# Fitting a minibinder to an archaeal FlaD/E protein

The starting design is a helical minibinder of 69 residues, modelled against an archaeal flagella protein FlaD/E domain-containing protein from Halobacteria.

Target sequence: MSAEGEDRDARIEALGDRAREERERFDPPSDPDERALSYLREGLWPVLAVYIEARSSGERLSRAEHAALEDALNEWLELYALCYGVGIDSEFSVRETAELFVETHNIRDTAQLLTHVPARR

Starting design: PPFSFRDFLARNHGLFTFESEEDAREFLRYAEEQGIDVAERAAELAEAKDPDAREEVFFKFLRELLSRD

Co-folded model of the target and the binder:
């Protein structure tokens, strides 16, 4: 295991751990938009950033790394939806999420389009 | 001082603006360091006159980067 691989694995683990900790203490926010944005900026985006960094450097994610990254991604999306009072069983791939991000240019729009949360009128 | 792509991604929080040209130049510099041929994107960036144009160049490059095998 290279030093770069150990650093990446630690980042993935930390992102997953933080999502689970946040879920355990989740309390519905008074400002759903503000809390949802914080989860996107501090949870979902860092997950995508790990993926984008790996792709830019030509390094392949191992199967285990890929699975852990996707688990973290979906845990953060579930937290995002909970800000609006919606429970989802999120099962998106990191590749599919990154592709949508490239098309929308925007992490907030990406999350809304994937989850349909909050609902559009 | 050396550009850090990790730091660039982190400070943008997935909500990129290109009000300043600096962000786009830092990204291209990183791409060159990775051995990626950036000549076409650099030419497009030199022609970009506003944040929307710079954004389009960035996401065109990012799409290309993510579609590599």
């Amino acid at each position: 295991m290279s030093a770069e691989g150990e650093d990446r694995d630690a980042r993935i683990e930390a992102l997953g751990d933080r999502a689970r900790e946040e879920r355990e203490r989740f309390d519905p926010p008074s400002d759903p938009d503000e809390r949802a944005l914080s989860y996107l900026r501090e949870g979902l985006w860092p997950v995508l950033a790990v993926y984008i960094e790996a792709r830019s450097s030509g390094e392949r994610l191992s199967r285990a790394e890929h699975a852990a990254l996707e688990d973290a991604l979906n845990e953060w999306l579930e937290l995002y939806a909970l800000c609006y009072g919606v429970g989802i069983d999120s099962e998106f791939s990191v590749r599919e999420t990154a592709e949508l991000f490239v098309e929308t240019h925007n992490i907030r729009d990406t999350a809304q389009l994937l989850t349909h949360v909050p609902a559009r009128r | 001082p050396p550009f850090s792509f990790r730091d660039f991604l982190a400070r943008n929080h997935g909500l990129f603006t290109f009000e300043s040209e600096e962000d786009a130049r830092e990204f291209l510099r990183y791409a060159e360091e990775q051995g990626i041929d950036v000549a076409e994107r650099a030419a497009e960036l030199a022609e970009a006159k506003d944040p929307d144009a710079r954004e389009e160049v960035f996401f065109k490059f990012l799409r290309e980067l993510l579609s590599r095998d």

The binder's helix 1 lies against the target's Trp45, Ala49 and Ile52, and the loop after it reaches target Ile107. Helix 4 covers the target's Phe101, Val102 and His105 and ends beside its Arg55, while Tyr30 of helix 2 hydrogen-bonds to target Ser56.

All structures here are computed, and the effect of each edit is inferred from the predicted interface rather than measured. Every candidate is compared with its parent, the best design so far. Edited residues always belong to the binder.

## The binder's helices and loops

Problem: What follows from glutamate in place of Arg6 and aspartate in place of Gly14?

Solution: The candidate is predicted to bind far worse and cannot be placed reliably. In the parent, Arg6 of helix 1 forms salt bridges with target Asp7 and Glu53, and Gly14 in the loop hydrogen-bonds to target Ile107, backbone to backbone. Glutamate would face like charges, and aspartate may strain the loop; either could be responsible.

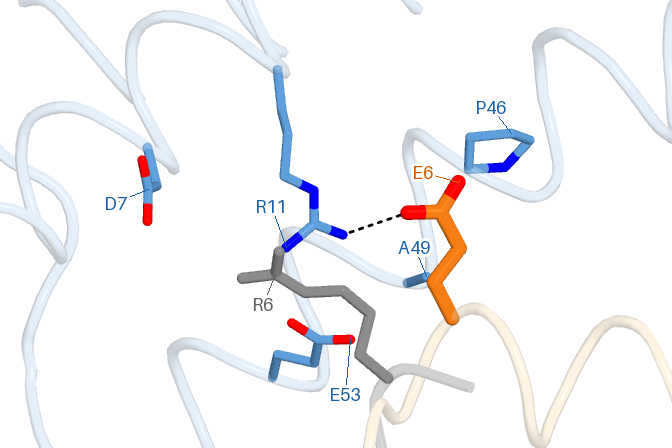
Glutamate in place of Arg6 near target Asp7, Arg11 and Glu53, with the old side chain gray, the new one orange and target residues blue. Only one of the repeated predictions is pictured each time, with dashes for its possible hydrogen bonds; the text counts only contacts that most of the models share.

Problem: How does helix 4 take glutamine in place of Glu55 and isoleucine in place of Leu62?

Solution: The pair is predicted to be deleterious. Glu55 hydrogen-bonds to target His105, which glutamine only grazes. Leu62 rests on target Phe101 and Val102, but isoleucine keeps just Val102, perhaps because it branches nearer the backbone.

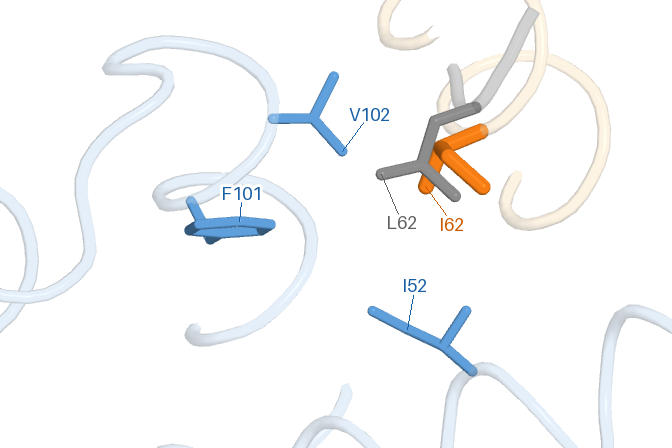
Isoleucine in place of Leu62, with target Ile52, Phe101 and Val102.

Problem: What about alanine in place of Gly14 and tyrosine in place of Phe59?

Solution: Predicted binding is far worse, with no dependable binding mode. The loop may need glycine's flexibility to meet target Ile107. Alternatively, the site that Phe59 fills against target Phe101, Val102 and His105 may not accommodate a hydroxyl.

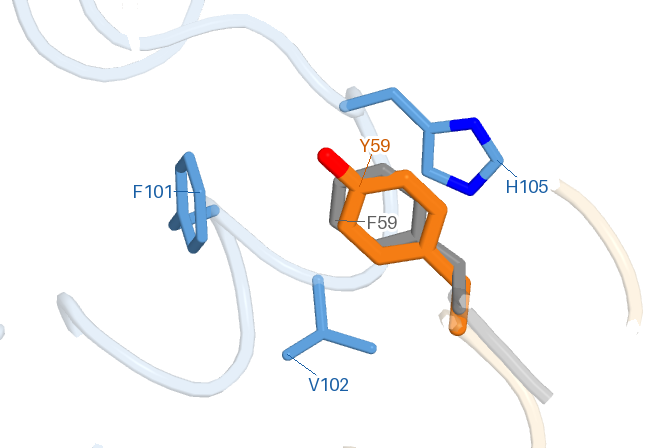
Tyrosine in place of Phe59, with target Phe101, Val102 and His105.

Problem: How does a candidate fare with lysine in place of Arg6 and aspartate in place of Leu66?

Solution: It is predicted to bind far worse, and its position on the target is uncertain. Lysine keeps the charge but has less reach toward target Asp7 and Glu53. Aspartate puts a charge where Leu66, late in helix 4, lies against target Tyr51 and Arg55. Both may contribute.

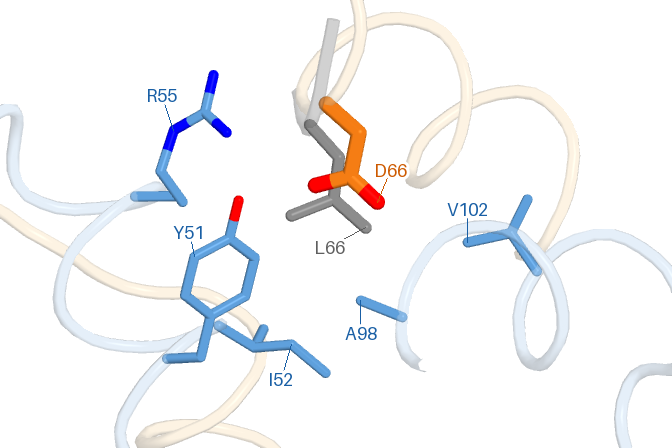
Aspartate in place of Leu66, laid onto the parent's pose near target Tyr51, Arg55 and Ala98.

Problem: What is the effect of lysine in place of Phe5 and glutamine in place of Arg68?

Solution: The edits are predicted to be strongly deleterious, leaving no trustworthy complex. Phe5 in helix 1 covers target Ile52 and Ser56, a poor setting for a charge. Arg68, in the tail, holds target Arg55 through a backbone hydrogen bond, so the lost ring is the likelier cause.

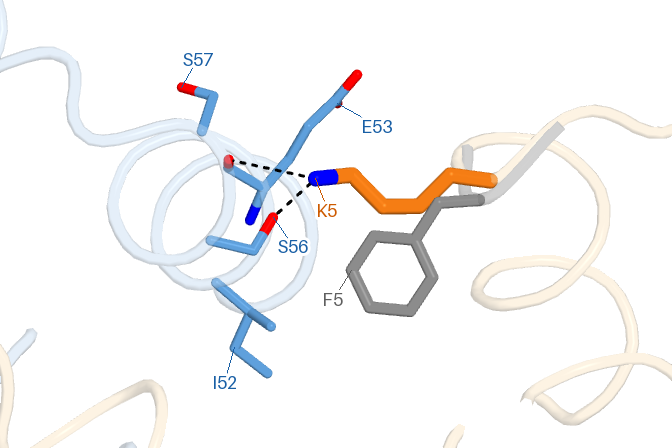
Lysine in place of Phe5, with target Ile52, Glu53 and Ser56.

## The target's surface from Phe101 to Arg108

Problem: What do tryptophan in place of Phe59 and methionine in place of Leu62 do?

Solution: This candidate is predicted to bind far worse. Tryptophan keeps the old ring's partners and hydrogen-bonds to target His105, while binder Glu55 loses that histidine. Methionine trades target Phe101 for Ile52, and binder Leu66 gains target Val102. The new contacts apparently do not make a better fit.

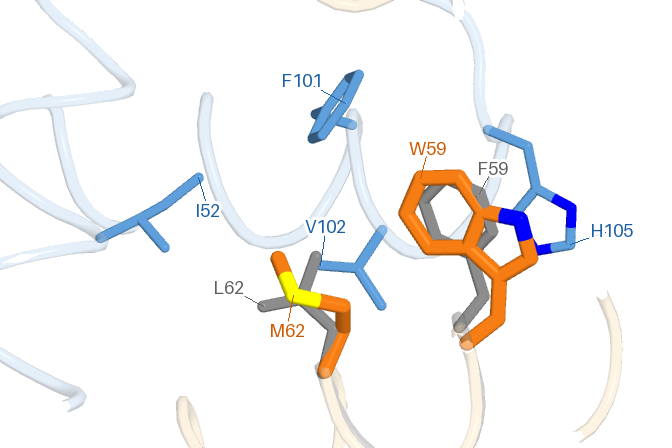
Tryptophan in place of Phe59 and methionine in place of Leu62, with target Ile52, Phe101, Val102 and His105.

Problem: What comes of phenylalanine in place of Leu15 and alanine in place of Glu26?

Solution: The candidate is predicted to bind better and becomes the parent, carrying both edits forward. In the loop, Leu15 meets only target Ile107, whereas phenylalanine also reaches Leu37, Arg41, Asn106 and Arg108. Position 26, in helix 2, has no lasting target contact either way. The ring's wider coverage is the likely explanation, though this pair cannot prove it.

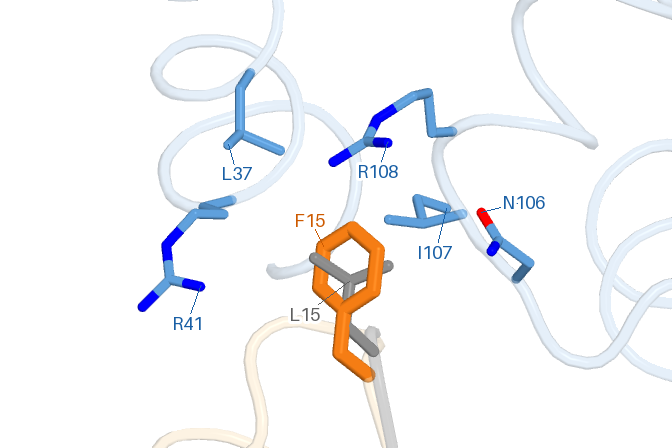
Phenylalanine in place of Leu15, with target Leu37, Arg41, Asn106, Ile107 and Arg108.

Problem: What happens with arginine in place of His13 and arginine in place of Glu55?

Solution: The pair is predicted to be neutral, so the parent stays. His13, in the loop, leans on target Arg41 and hydrogen-bonds to its backbone. Arginine exchanges that bond for a salt bridge to target Glu42 but brings like charge near Arg41. Arg55 of the binder hardly reaches target His105. Gains and losses may cancel, or both positions may matter little.

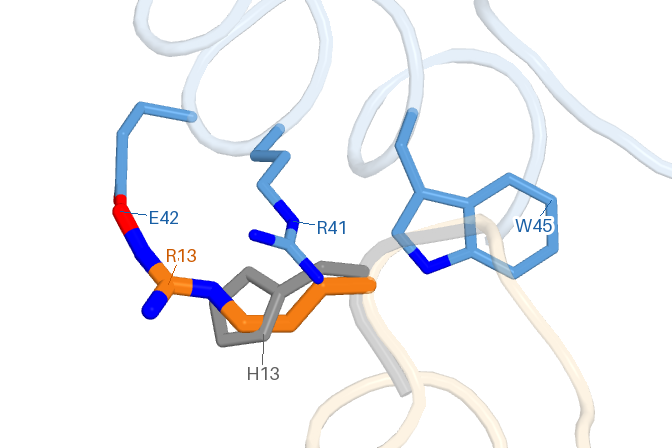
Arginine in place of His13, with target Arg41, Glu42 and Trp45.

Problem: How does the loop respond to isoleucine in place of Phe15?

Solution: This single edit is predicted to be strongly deleterious. Isoleucine only brushes target Leu37 and Ile107 and loses Arg41, Asn106 and Arg108. Being hydrophobic is apparently not enough here; the site seems to reward a broad ring.

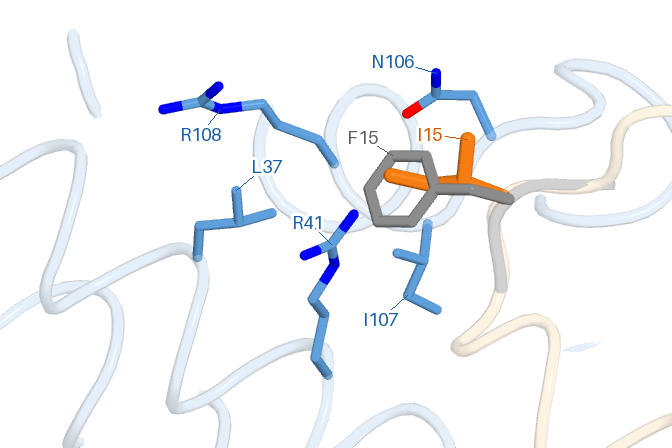
Isoleucine in place of Phe15, with target Leu37, Arg41, Asn106, Ile107 and Arg108.

## Around the target's Trp45, Ile52 and Glu53

Problem: What results from isoleucine in place of Leu9 and tyrosine in place of Arg68?

Solution: Binding is predicted to be far worse. Leu9 in helix 1 nestles against target Trp45, Ala49 and Ile52, and isoleucine lets go of Ile52. Tyrosine preserves the backbone bond to target Arg55, and binder Phe5 gains target Glu53. Suspicion falls mainly on position 9.

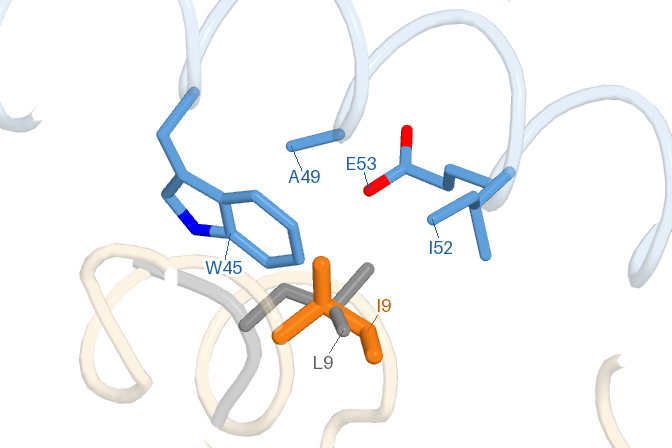
Isoleucine in place of Leu9, with target Trp45, Ala49 and Ile52.

Problem: How do asparagine in place of Phe5 and methionine in place of Arg63 fare?

Solution: The candidate is predicted to bind far worse, with no reliable placement. Small, polar asparagine would poorly cover target Ile52. Methionine cannot make the salt bridge to target Glu103 that Arg63 forms while lying against Val102. The two effects cannot be separated.

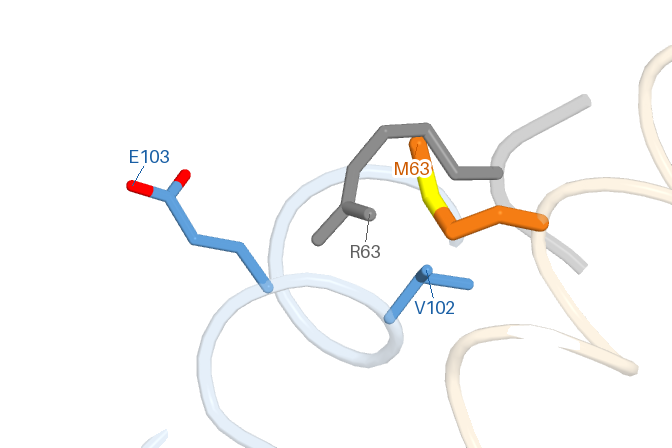
Methionine in place of Arg63, with target Val102 and Glu103.

Problem: What does phenylalanine in place of Leu9 do?

Solution: It is predicted to be deleterious. The ring keeps leucine's partners, and binder Phe5 gains target Glu53. However, Arg6 no longer lies against Glu53, and Tyr30 loses its hydrogen bond to target Ser56. The extra bulk may nudge neighbouring contacts out of position.

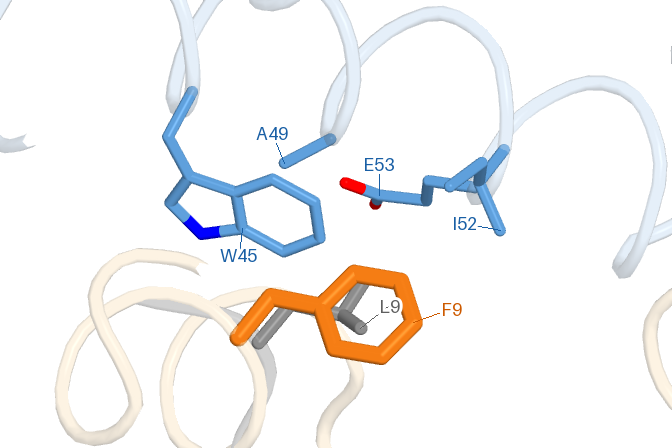
Phenylalanine in place of Leu9, with target Trp45, Ala49, Ile52 and Glu53.

Problem: What about isoleucine in place of Leu9 with asparagine in place of His13?

Solution: Together they are predicted to bind far worse. Isoleucine again misses target Ile52, asparagine touches target Arg41 without the hydrogen bond, and binder Tyr30 loses its bond to target Ser56. Since both Ile9 candidates fare poorly, leucine's shape probably matters.

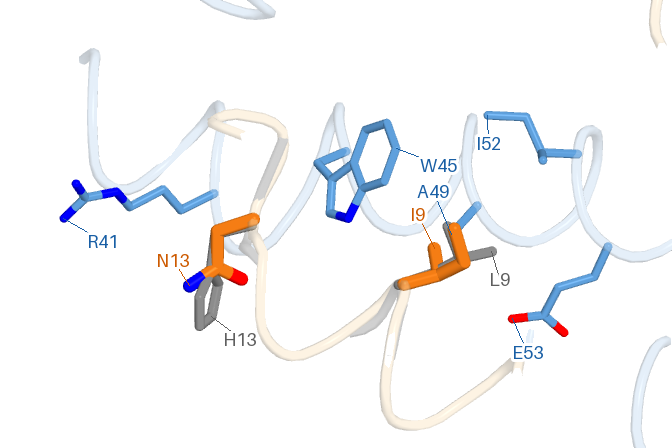
Isoleucine in place of Leu9 and asparagine in place of His13, with target Arg41, Trp45, Ala49 and Ile52.

Problem: What is the effect of lysine in place of Arg6 on its own?

Solution: The edit is predicted to be strongly deleterious. Lysine still lies against target Arg11 and Glu53, but the salt bridges to Asp7 and Glu53 vanish while the like charge of Arg11 remains close. Arginine's longer, forked side chain seems necessary to span the acids.

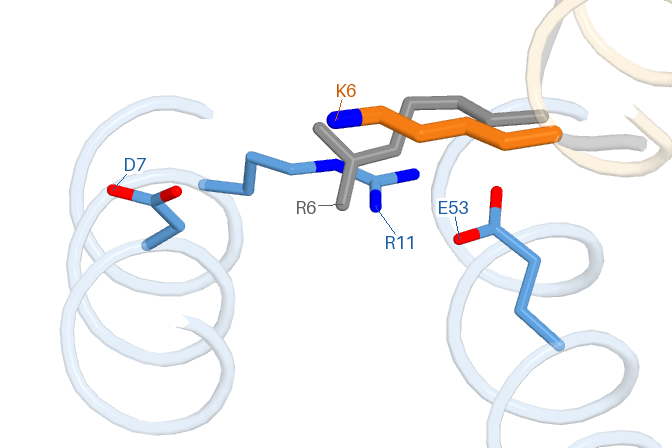
Lysine in place of Arg6, with target Asp7, Arg11 and Glu53.

## Around the target's Phe101

Problem: How does helix 4 take histidine in place of Phe59 and glutamate in place of Leu66?

Solution: The candidate is predicted to bind far worse and finds no convincing position. Histidine offers a smaller, more polar ring to target Phe101 and Val102. Glutamate brings charge where Leu66, in this parent, touches target Arg55 and Ala98. Either could spoil the hydrophobic face.

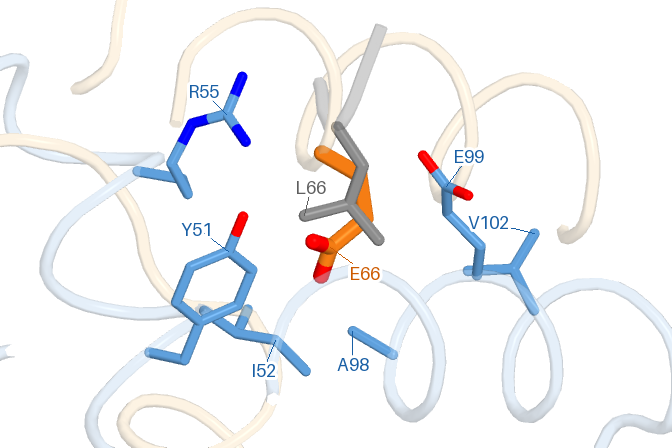
Glutamate in place of Leu66, laid onto the parent's pose near target Arg55, Ala98 and Glu99.

Problem: What follows from tyrosine in place of Gln34 and tryptophan in place of Phe59?

Solution: Predicted binding is far worse. In helix 2, tyrosine settles against target Ser57, which glutamine only skims. Tryptophan again hydrogen-bonds to target His105 as binder Glu55 loses it. The repeated outcome suggests that tryptophan fits poorly, although it is never tested alone.

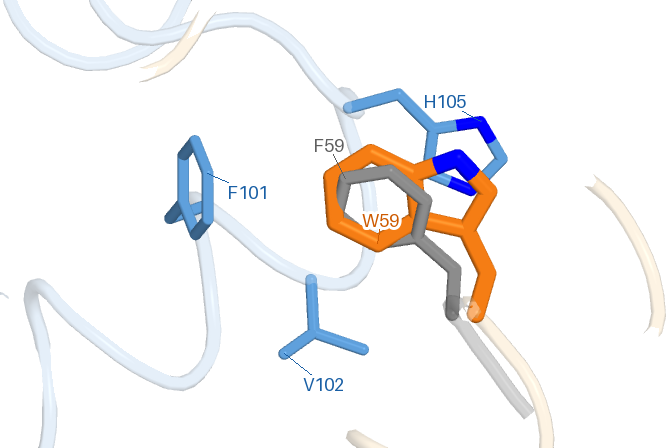
Tryptophan in place of Phe59, with target Phe101, Val102 and His105.

Problem: How does the loop respond to isoleucine in place of Phe16?

Solution: This edit is predicted to be beneficial and is kept. Isoleucine touches target Trp45 and Phe101, just as the ring does. Elsewhere, binder Phe5, Leu62 and Leu66 gain target Glu53, Ile52 and Glu99 respectively, while Glu55 loses target His105 and Leu66 its backbone bond to target Arg55. The smaller side chain may let the helices settle differently, but the contacts do not establish why that helps.

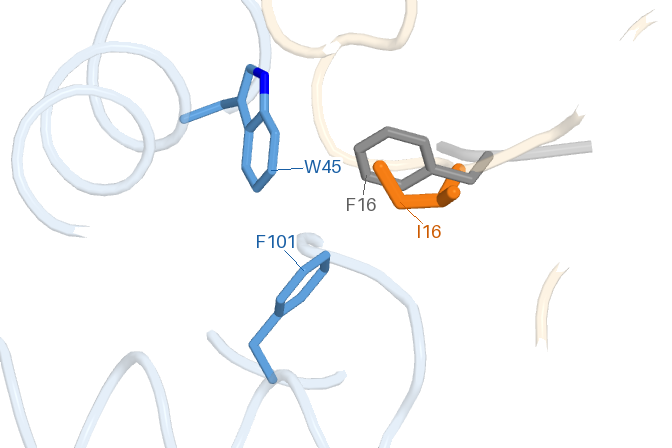
Isoleucine in place of Phe16, with target Trp45 and Phe101.

## What this target wants

The best design has phenylalanine in place of Leu15, alanine in place of Glu26 and isoleucine in place of Phe16. It is predicted to bind far better than the starting design, with a confidently modelled interface.

Final design: PPFSFRDFLARNHGFITFESEEDARAFLRYAEEQGIDVAERAAELAEAKDPDAREEVFFKFLRELLSRD

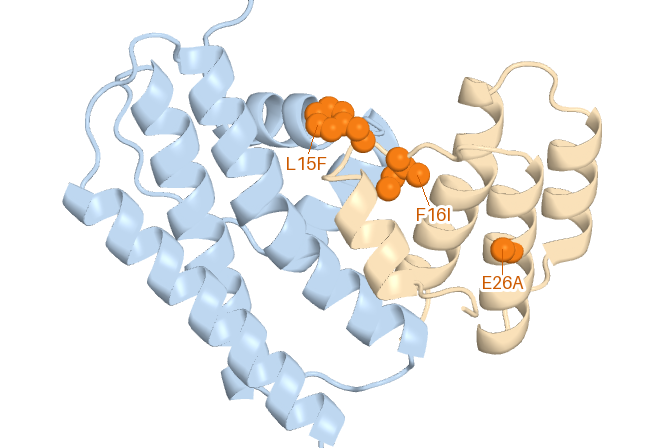
The whole final complex, with the target pale blue, the binder pale orange and side chains that differ from the start as orange spheres.

Judging by single edits, the predictions favor arginine at binder position 6 to bridge target Asp7 and Glu53, and leucine at 9 against target Trp45, Ala49 and Ile52. In the loop they favor phenylalanine at 15 around target Ile107, and the more compact isoleucine at 16 against target Trp45 and Phe101.

Paired edits give less certain support for keeping Phe5, Phe59, Leu62 and Leu66 as the binder's hydrophobic face, along with Gly14 in the loop and Arg63 opposite target Glu103. The bond from binder Glu55 to target His105 appears dispensable.

The predictions argue against charged or polar residues on that hydrophobic face, and against assuming that similar side chains are interchangeable, as with lysine at 6 or isoleucine at 9. Extra bulk at 9 or 59 is also disfavored, even when it brings a new contact.